Reshaping a minibinder for the tellurite resistance protein TerB

The target is TerB from Hungatella, possibly a single domain of it: MAVKDDYVMRMIKDMARVLARLILGKDDINYVLPEDEEFTVIDNLYKKLITMADAGQINEAENILLDELEDRSSEYFEMAASFYLHLNEYDDEFLDSHQYSREEINEGIEHLGKEFGVDLGGAEKWI

The starting design is a 65-residue minibinder with three helices: SKYNKEDVRIAIMILKYMILMAIAEGDKEKAKKYKEQLDKVYELIKNKDYKKLAEMSEEILKEFP

Here is the predicted structure of the unmutated complex.
């Protein structure tokens, strides 16, 4: 299954990139914490969430992210996508050992896209 | 009577990815095609048609190495 795992990781990256193009008009997700500027509210949230996830509190971090989803700003979308891409860099052992999975990363990105107007289940509207 | 759940999950992810790519290309025929396949997979799961589910997910995986 290692070959399928590599494929899934790349597919998740591609999905995030395509969503950035559709939702933000950008070629890629380019969110990074500033080095020489003060943190915004979104920057502080991102820092908190990746700190929690790196410590193994992945589900807890995701729950906090989702609680803040009502913001629906472009900045929130880009930060949230970056959070899932950060999770996607973990290996399967780390994800599994903290009651999470690569499939949940994929589902999280799909849900994020849906909340910003890209609904894969509603593709019939395009006909 | 069992099927490979991992293969089915990956097939579903592939179909969703292909729908997304079709949307991004503005290709309504592709979007409809993959959406119909996705709906069929969910129908097979709901009806517990594990033989066709295994066959369909295997075909989907073969298309996307």
């Amino acid at each position: 299954m290692a070959v399928k795992d590599d494929y899934v990781m790349r597919m998740i990256k591609d999905m995030a990139r395509v969503l950035a193009r559709l939702i933000l008009g950008k070629d890629d997700i380019n969110y990074v914490l500033p080095e020489d500027e003060e943190f915004t509210v979104i920057d502080n949230l991102y820092k908190k969430l990746i700190t929690m996830a790196d410590a193994g509190q992945i589900n807890e971090a995701e729950n906090i992210l989702l609680d803040e989803l009502e913001d629906r700003s472009s900045e929130y979308f880009e930060m949230a996508a970056s959070f899932y891409l950060h999770l996607n860099e973990y290996d399967d052992e780390f994800l599994d050992s903290h009651q999470y999975s690569r499939e949940e990363i994929n589902e999280g990105i799909e849900h994020l896209g849906k909340e910003f107007g890209v609904d894969l289940g509603g593709a019939e509207k395009w006909i | 009577s069992k099927y490979n759940k991992e293969d089915v999950r990956i097939a579903i992810m592939i179909l969703k990815y292909m729908i997304l790519m079709a949307i991004a290309e503005g290709d309504k025929e592709k979007a409809k095609k993959y959406k119909e396949q996705l709906d069929k997979v969910y129908e097979l799961i709901k009806n517990k048609d594990y033989k066709k589910l295994a066959e369909m997910s295997e075909e989907i995986l073969k298309e996307f190495p």

The site on TerB combines a hydrophobic helical surface (V8, M11, M15, V18, L22) with a loop around L120, bordered by charged residues such as K4, D14, E103 and E110. The binder meets it mainly through its first helix. Every structure and outcome here is a computed prediction, not a measurement. Each step makes substitutions in the binder, working from the best design so far, and only improvements carry forward.

Problem: Binder Y17 lies against target M11 and M15 and hydrogen-bonds to D14, A24 touches target L22, and K28 grazes target W126 and I127. Do Y17F, A24Q and K28M improve affinity?

Solution: No, predicted affinity drops. F17 keeps the packing but lacks the hydroxyl for the hydrogen bond, Q24 shifts to target V18, and M28 makes no lasting contact. Either the lost bond or the bulkier residue at 24 could be responsible.

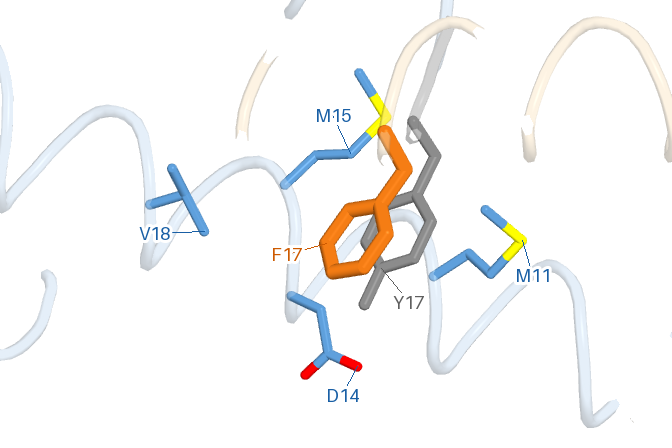
Y17F beside target M11, D14, M15 and V18, with the old side chain gray, the new one orange and target residues blue. Throughout, dashed lines are the polar contacts of just the one model drawn; some don't hold up in repeat predictions, and the text doesn't count them.

Problem: Binder E6 sits near the like-charged target D5, and L61 brushes target K4. How is binding affected by E6A and L61F?

Solution: It isn't, really, in the prediction. A6 removes the like-charge pairing and F61 settles against target K4, but binder R9 loses its salt bridge to target E103. Gains and losses may cancel.

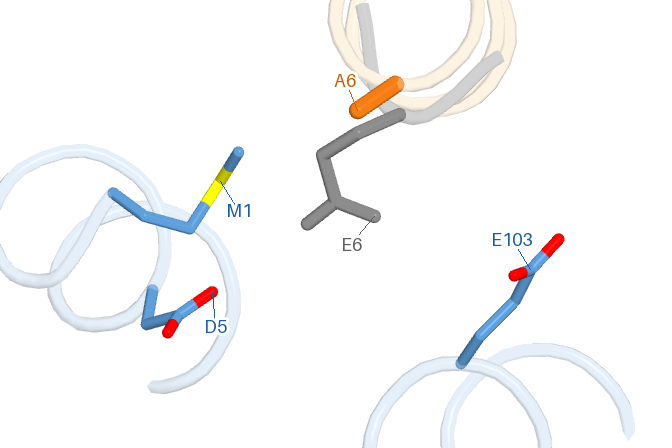
E6A with target M1, D5 and E103.

Problem: Binder M13 rests against target V8 and N106, while E6 still neighbors target D5. Do E6N and M13H leave the target bound more firmly?

Solution: No, less firmly, as modelled. H13 hydrogen-bonds to target E103 and N106 but gives up V8, and binder N6 has no stable partner. New hydrogen bonds may not repay lost hydrophobic contact, since polar groups must shed water to form them.

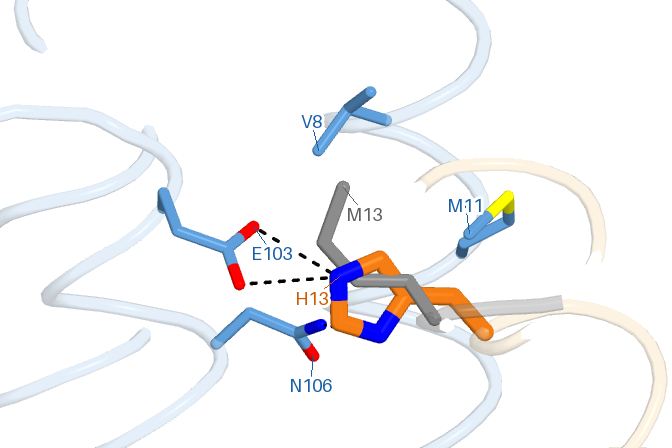
M13H with target V8, M11, E103 and N106.

Problem: Binder K16 forms a salt bridge with target E110, and L61, on the third helix, just reaches target K4. After K16H and L61V, does the binder attach better?

Solution: No, it is predicted to attach far less well, and no reliable complex emerges. Histidine is shorter than lysine and mostly neutral, so a broken salt bridge is a plausible cause, though L61V may contribute.

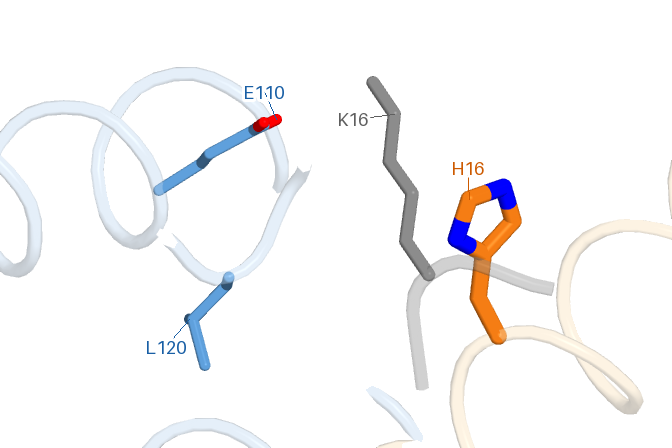
K16H with target E110 and L120.

Problem: Binder I14 touches target M11, and F64, in the tail, leans on target Y7. Do I14V and F64Y improve affinity?

Solution: Yes, predicted affinity improves, and both substitutions carry forward. V14 still meets target M11. Y64 keeps target Y7, adds packing with R10, M11 and D14, and hydrogen-bonds to R10 and D14. Binder L20 also gains target L22 and V118. A ring tipped with a hydroxyl seems well suited to this partly charged patch, although the smaller V14 may help.

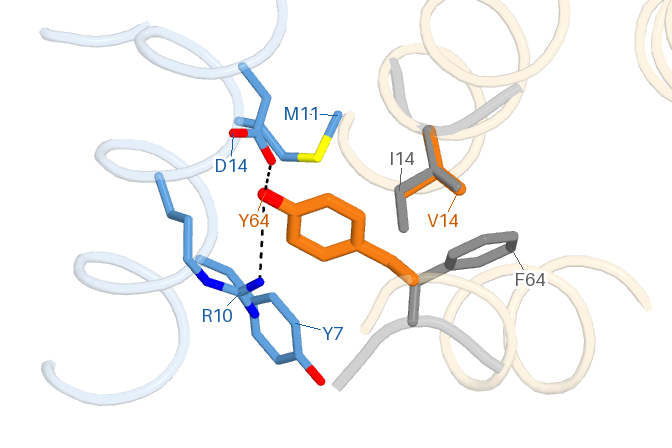
F64Y and I14V with target Y7, R10, M11 and D14, the old binder laid onto the new pose.

Problem: Binder K16 meets target E110 and L120, Y17 covers target D14, M15 and V18, and Y42 touches target A123. How is binding affected by K16L, Y17L and Y42F?

Solution: Very negatively, by prediction, with no dependable placement of the binder. As in the earlier K16H step, the charge that pairs with target E110 is gone. That makes K16L the leading suspect, though neither step isolates the lysine.

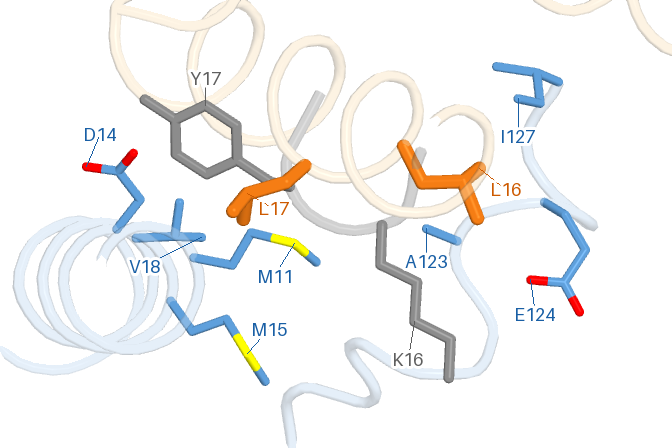
Y17L and K16L with target M11, D14, M15, V18, A123, E124 and I127.

Problem: Binder E6 now grazes target K4, and A24 sits against target L22. Do E6D and A24T give a firmer hold?

Solution: No, the modelled hold is about as firm, so neither is kept. T24 retains target L22 and D6 makes no regular contact. Position 24 apparently has room for a slightly larger side chain.

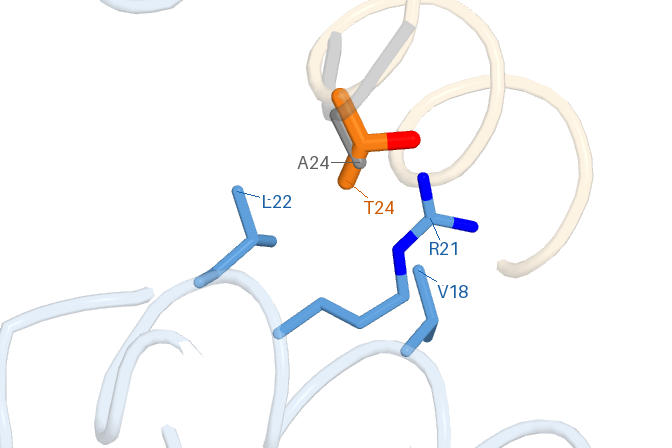
A24T with target V18, R21 and L22.

Problem: Binder V8 has no lasting contact with the target, while I45, on the second helix, rests against target W126. After V8T and I45T, does the binder attach better?

Solution: No, it is expected to attach far less well. Neither threonine engages the target, so the tryptophan loses a hydrophobic partner, and binder L20 slips off target V118. Polar groups at these positions might also unsettle the binder's own fold.

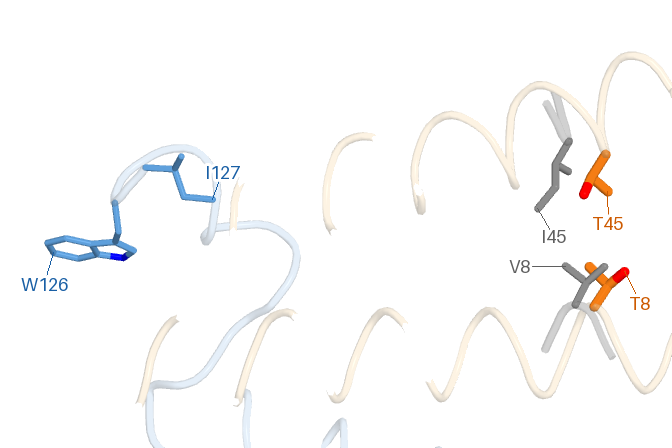
I45T and V8T with target W126 and I127.

Problem: Binder I19 lightly touches target L120, and A24 meets target L22. Do I19D and A24S improve affinity?

Solution: No, predicted affinity drops sharply, and the binder finds no convincing position. Both substitutions put polar groups beside leucines. The aspartate is probably the costlier, because burying a charge without a partner is unfavorable.

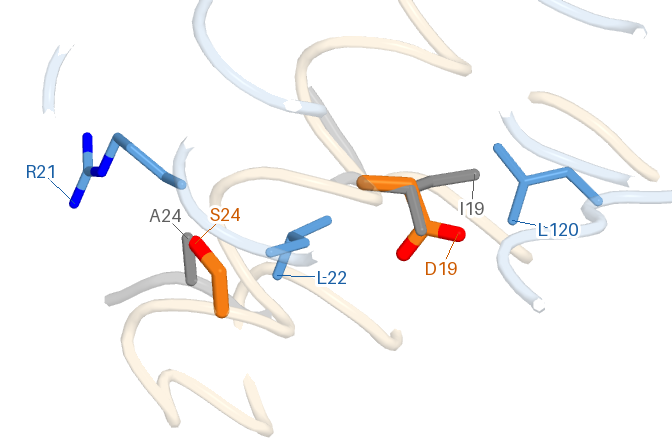
A24S and I19D with target R21, L22 and L120, the variant laid onto the earlier design's pose.

Problem: Binder L20 nestles among target M15, V18, L22, V118 and L120, while Y64 engages target Y7, R10, M11 and D14. How is binding affected by L20S and Y64L?

Solution: Very negatively, the prediction says, leaving no trustworthy complex to inspect. Serine is probably too small and polar for that hydrophobic pocket, and leucine cannot supply tyrosine's side-chain hydrogen bonds. Either loss might be enough.

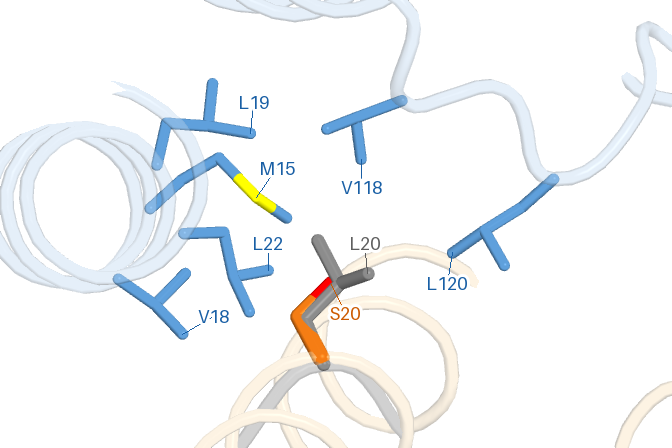
L20S with target M15, V18, L19, L22, V118 and L120, the variant laid onto the earlier design's pose.

Problem: Binder I10 lies against target K4 and V8, and L20 fills the pocket just described. Do I10F and L20I leave the target bound more firmly?

Solution: No, less firmly, as computed. F10 keeps only target V8, and I20 trades target V118 for L19. Binder D7 loses its salt bridge to target K4, while R9 switches from target E103 to E107. Both substitutions are hydrophobic, which suggests that shape matters too.

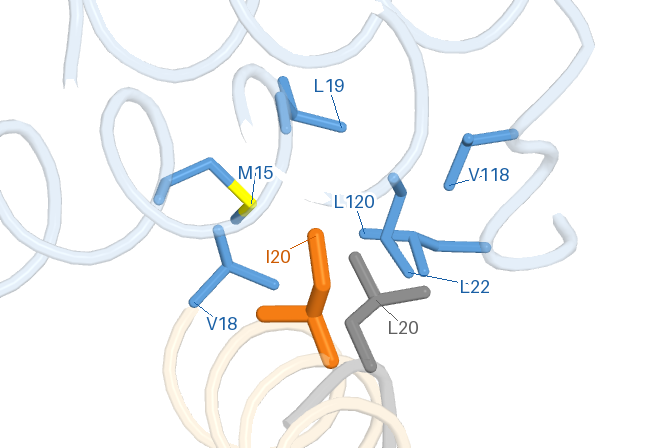
L20I with target M15, V18, L19, L22, V118 and L120.

Problem: Binder I19 only skims target L120, as L61 does target Y7. After I19T and L61M, does the binder attach better?

Solution: Yes, it is predicted to attach better, and both join the best design so far. T19 and binder K35 now sit against target L120. M61 makes a backbone hydrogen bond with target Y7, and Y64 adds a bond to the backbone of target R10. A smaller residue at 19 and a more flexible one at 61 may let the binder seat more closely.

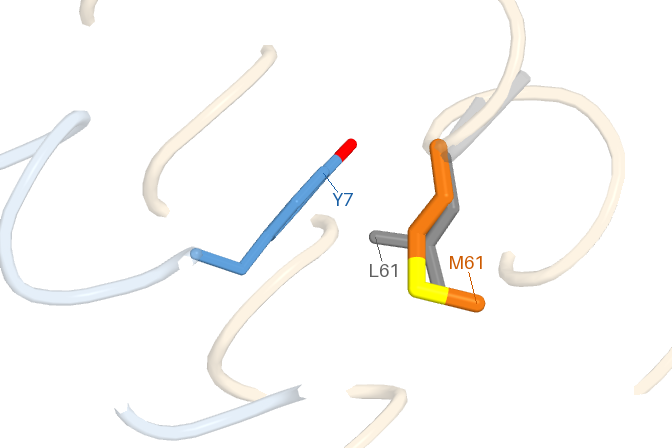
L61M with target Y7.

Problem: Binder R9 forms a salt bridge with target E103, and Y42 touches target A123. Do R9E and Y42E improve affinity?

Solution: No, predicted affinity is steady, and neither is kept. E9 now faces a like charge at target E103 and E42 disengages, yet binder I23 and A31 pick up target W126 and I127, respectively. Those gains may compensate, or the old contacts may be worth little.

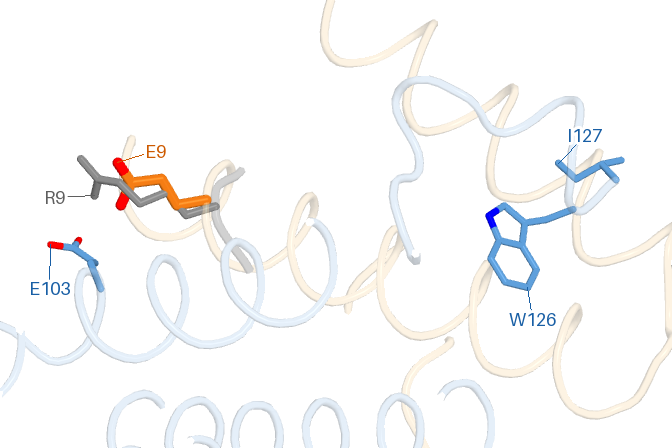
R9E with target E103, W126 and I127.

Problem: Binder E6 lies near target D5, and V14 touches target M11. How is binding affected by E6W and V14W?

Solution: Negatively, in the model. W6 reaches target K4 and V8, and W14 keeps target M11, but Y64 loses its hydrogen bonds to the backbone of target R10 and M11. The added bulk may nudge the tail out of position.

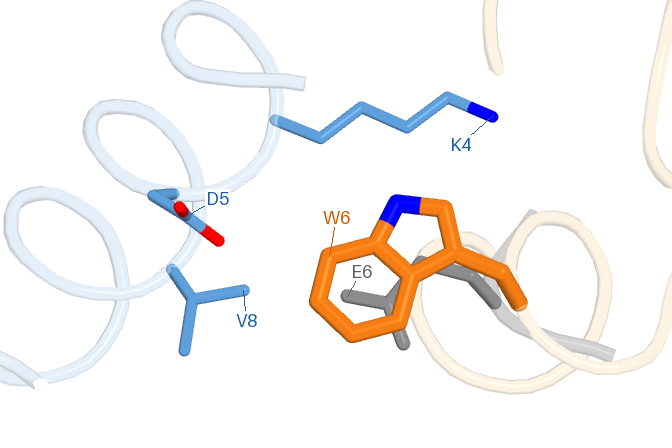
E6W with target K4, D5 and V8.

Problem: Binder E6 neighbors target D5, R9 pairs with target E103, and L20 occupies the hydrophobic pocket. Do E6V, R9E and L20V give a firmer hold?

Solution: No, the predicted hold is far weaker. V6 just brushes target K4, E9 faces target E103, and the shorter V20 no longer reaches target L22. Earlier steps tolerate R9E and some changes at 6, so an underfilled pocket is the likeliest explanation.

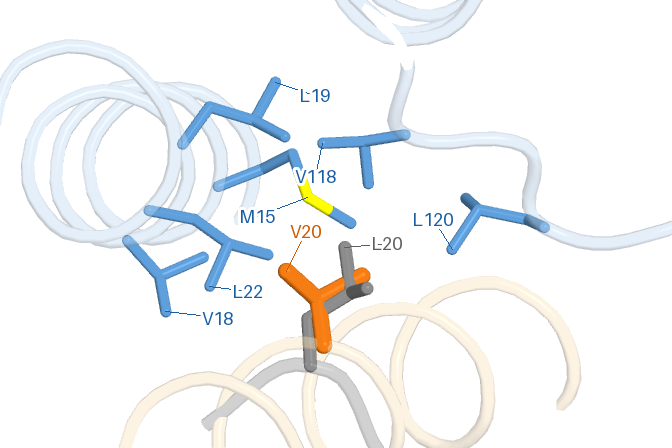
L20V with target M15, V18, L19, L22, V118 and L120.

Problem: Binder Y17 spans target D14, M15 and V18, and T19 meets target L120. After Y17V and T19I, does the binder attach better?

Solution: No, it is modelled as attaching less well. V17 retains only target M15. I19 still touches target L120, but binder K35 loses that contact. Valine may be too short at 17, though restoring isoleucine at 19 could also carry a cost.

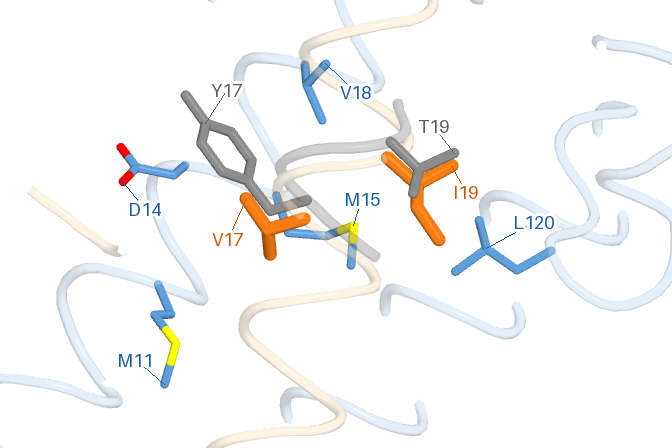
Y17V and T19I with target M11, D14, M15, V18 and L120.

Problem: Binder D7 forms a salt bridge with target K4, Y17 covers target D14, M15 and V18, and M21 touches target V18. Do D7N, Y17L and M21E improve affinity?

Solution: Yes, predicted affinity improves, and all three carry forward. N7 hydrogen-bonds to target K4, L17 keeps target D14 and M15, and Y64 gains a backbone hydrogen bond with target Y7. E21 retains target V18 but brings a like charge near D14, and binder V14 leaves target M11, so the contacts do not readily explain the gain. Y17L also appears in the poor K16L step, which strengthens the suspicion that losing the lysine does the damage there.

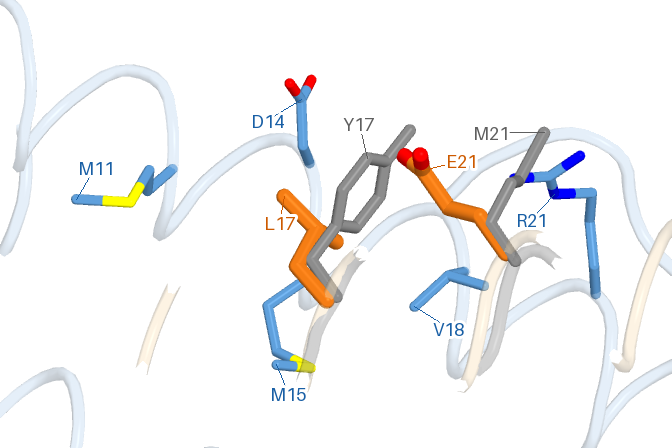
Y17L and M21E with target M11, D14, M15, V18 and R21.

Problem: Binder L17 meets target D14 and M15, A24 touches target L22, and Y64 bonds with target Y7, R10, M11 and D14. How is binding affected by L17N, A24L and Y64M?

Solution: Very negatively, by prediction. M64 lets go of the target, N17 makes only glancing contacts, and M61 loses its bond with target Y7. L24 finds target D14, R17, V18 and R21 instead of L22, suggesting a shifted binder. Losing the tyrosine's network probably matters, but the three effects cannot be separated.

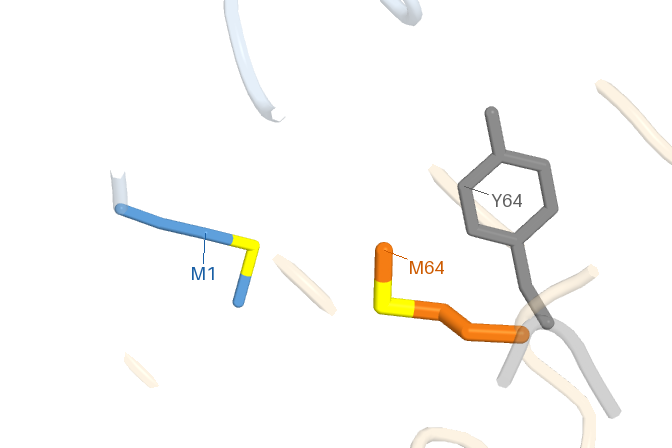
Y64M with target M1, the old binder laid onto the new pose.

The best design overall carries D7N, I14V, Y17L, I19T, M21E, L61M and F64Y. It is predicted to bind far better than the start, with a confidently modelled interface.

Its sequence is: SKYNKENVRIAIMVLKLMTLEAIAEGDKEKAKKYKEQLDKVYELIKNKDYKKLAEMSEEIMKEYP

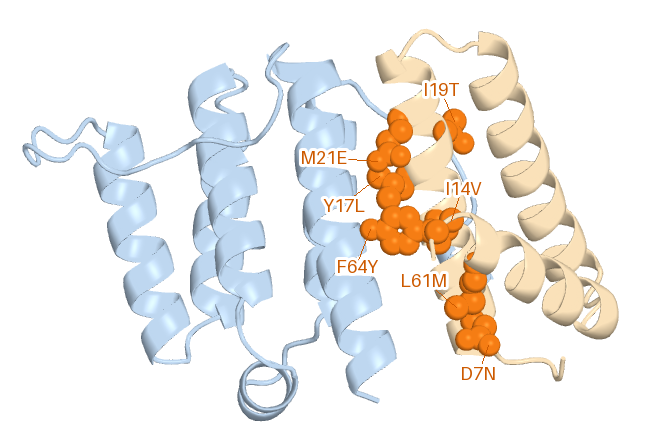
The whole final complex, with the target pale blue, the binder pale orange and side chains that differ from the start as orange spheres.

What does TerB want from a binder? The predictions favor leucine at binder position 20, filling the pocket of target M15, V18, L22, V118 and L120. They also favor tyrosine at 64, combining packing and hydrogen bonds along target Y7, R10, M11 and D14, and lysine at 16, pairing with target E110 and E124. Because substitutions always come in groups, these assignments are inferences.

Around those anchors, the favored binder has medium-sized hydrophobic side chains: I10 near target V8, M13 near target M11, L17 on target M15 and I45 on target W126. Small, uncharged residues at 19 and 24 suit target L120 and L22, with binder N7 beside target K4 and M61 beside target Y7. Binder positions 6, 9 and 42 look more forgiving.

The predictions discourage shrinking or reshaping the leucine at 20, removing the ring at 64 or the charge at 16, putting an acid at 19 or threonines at 8 and 45, and crowding the first helix with large aromatic side chains.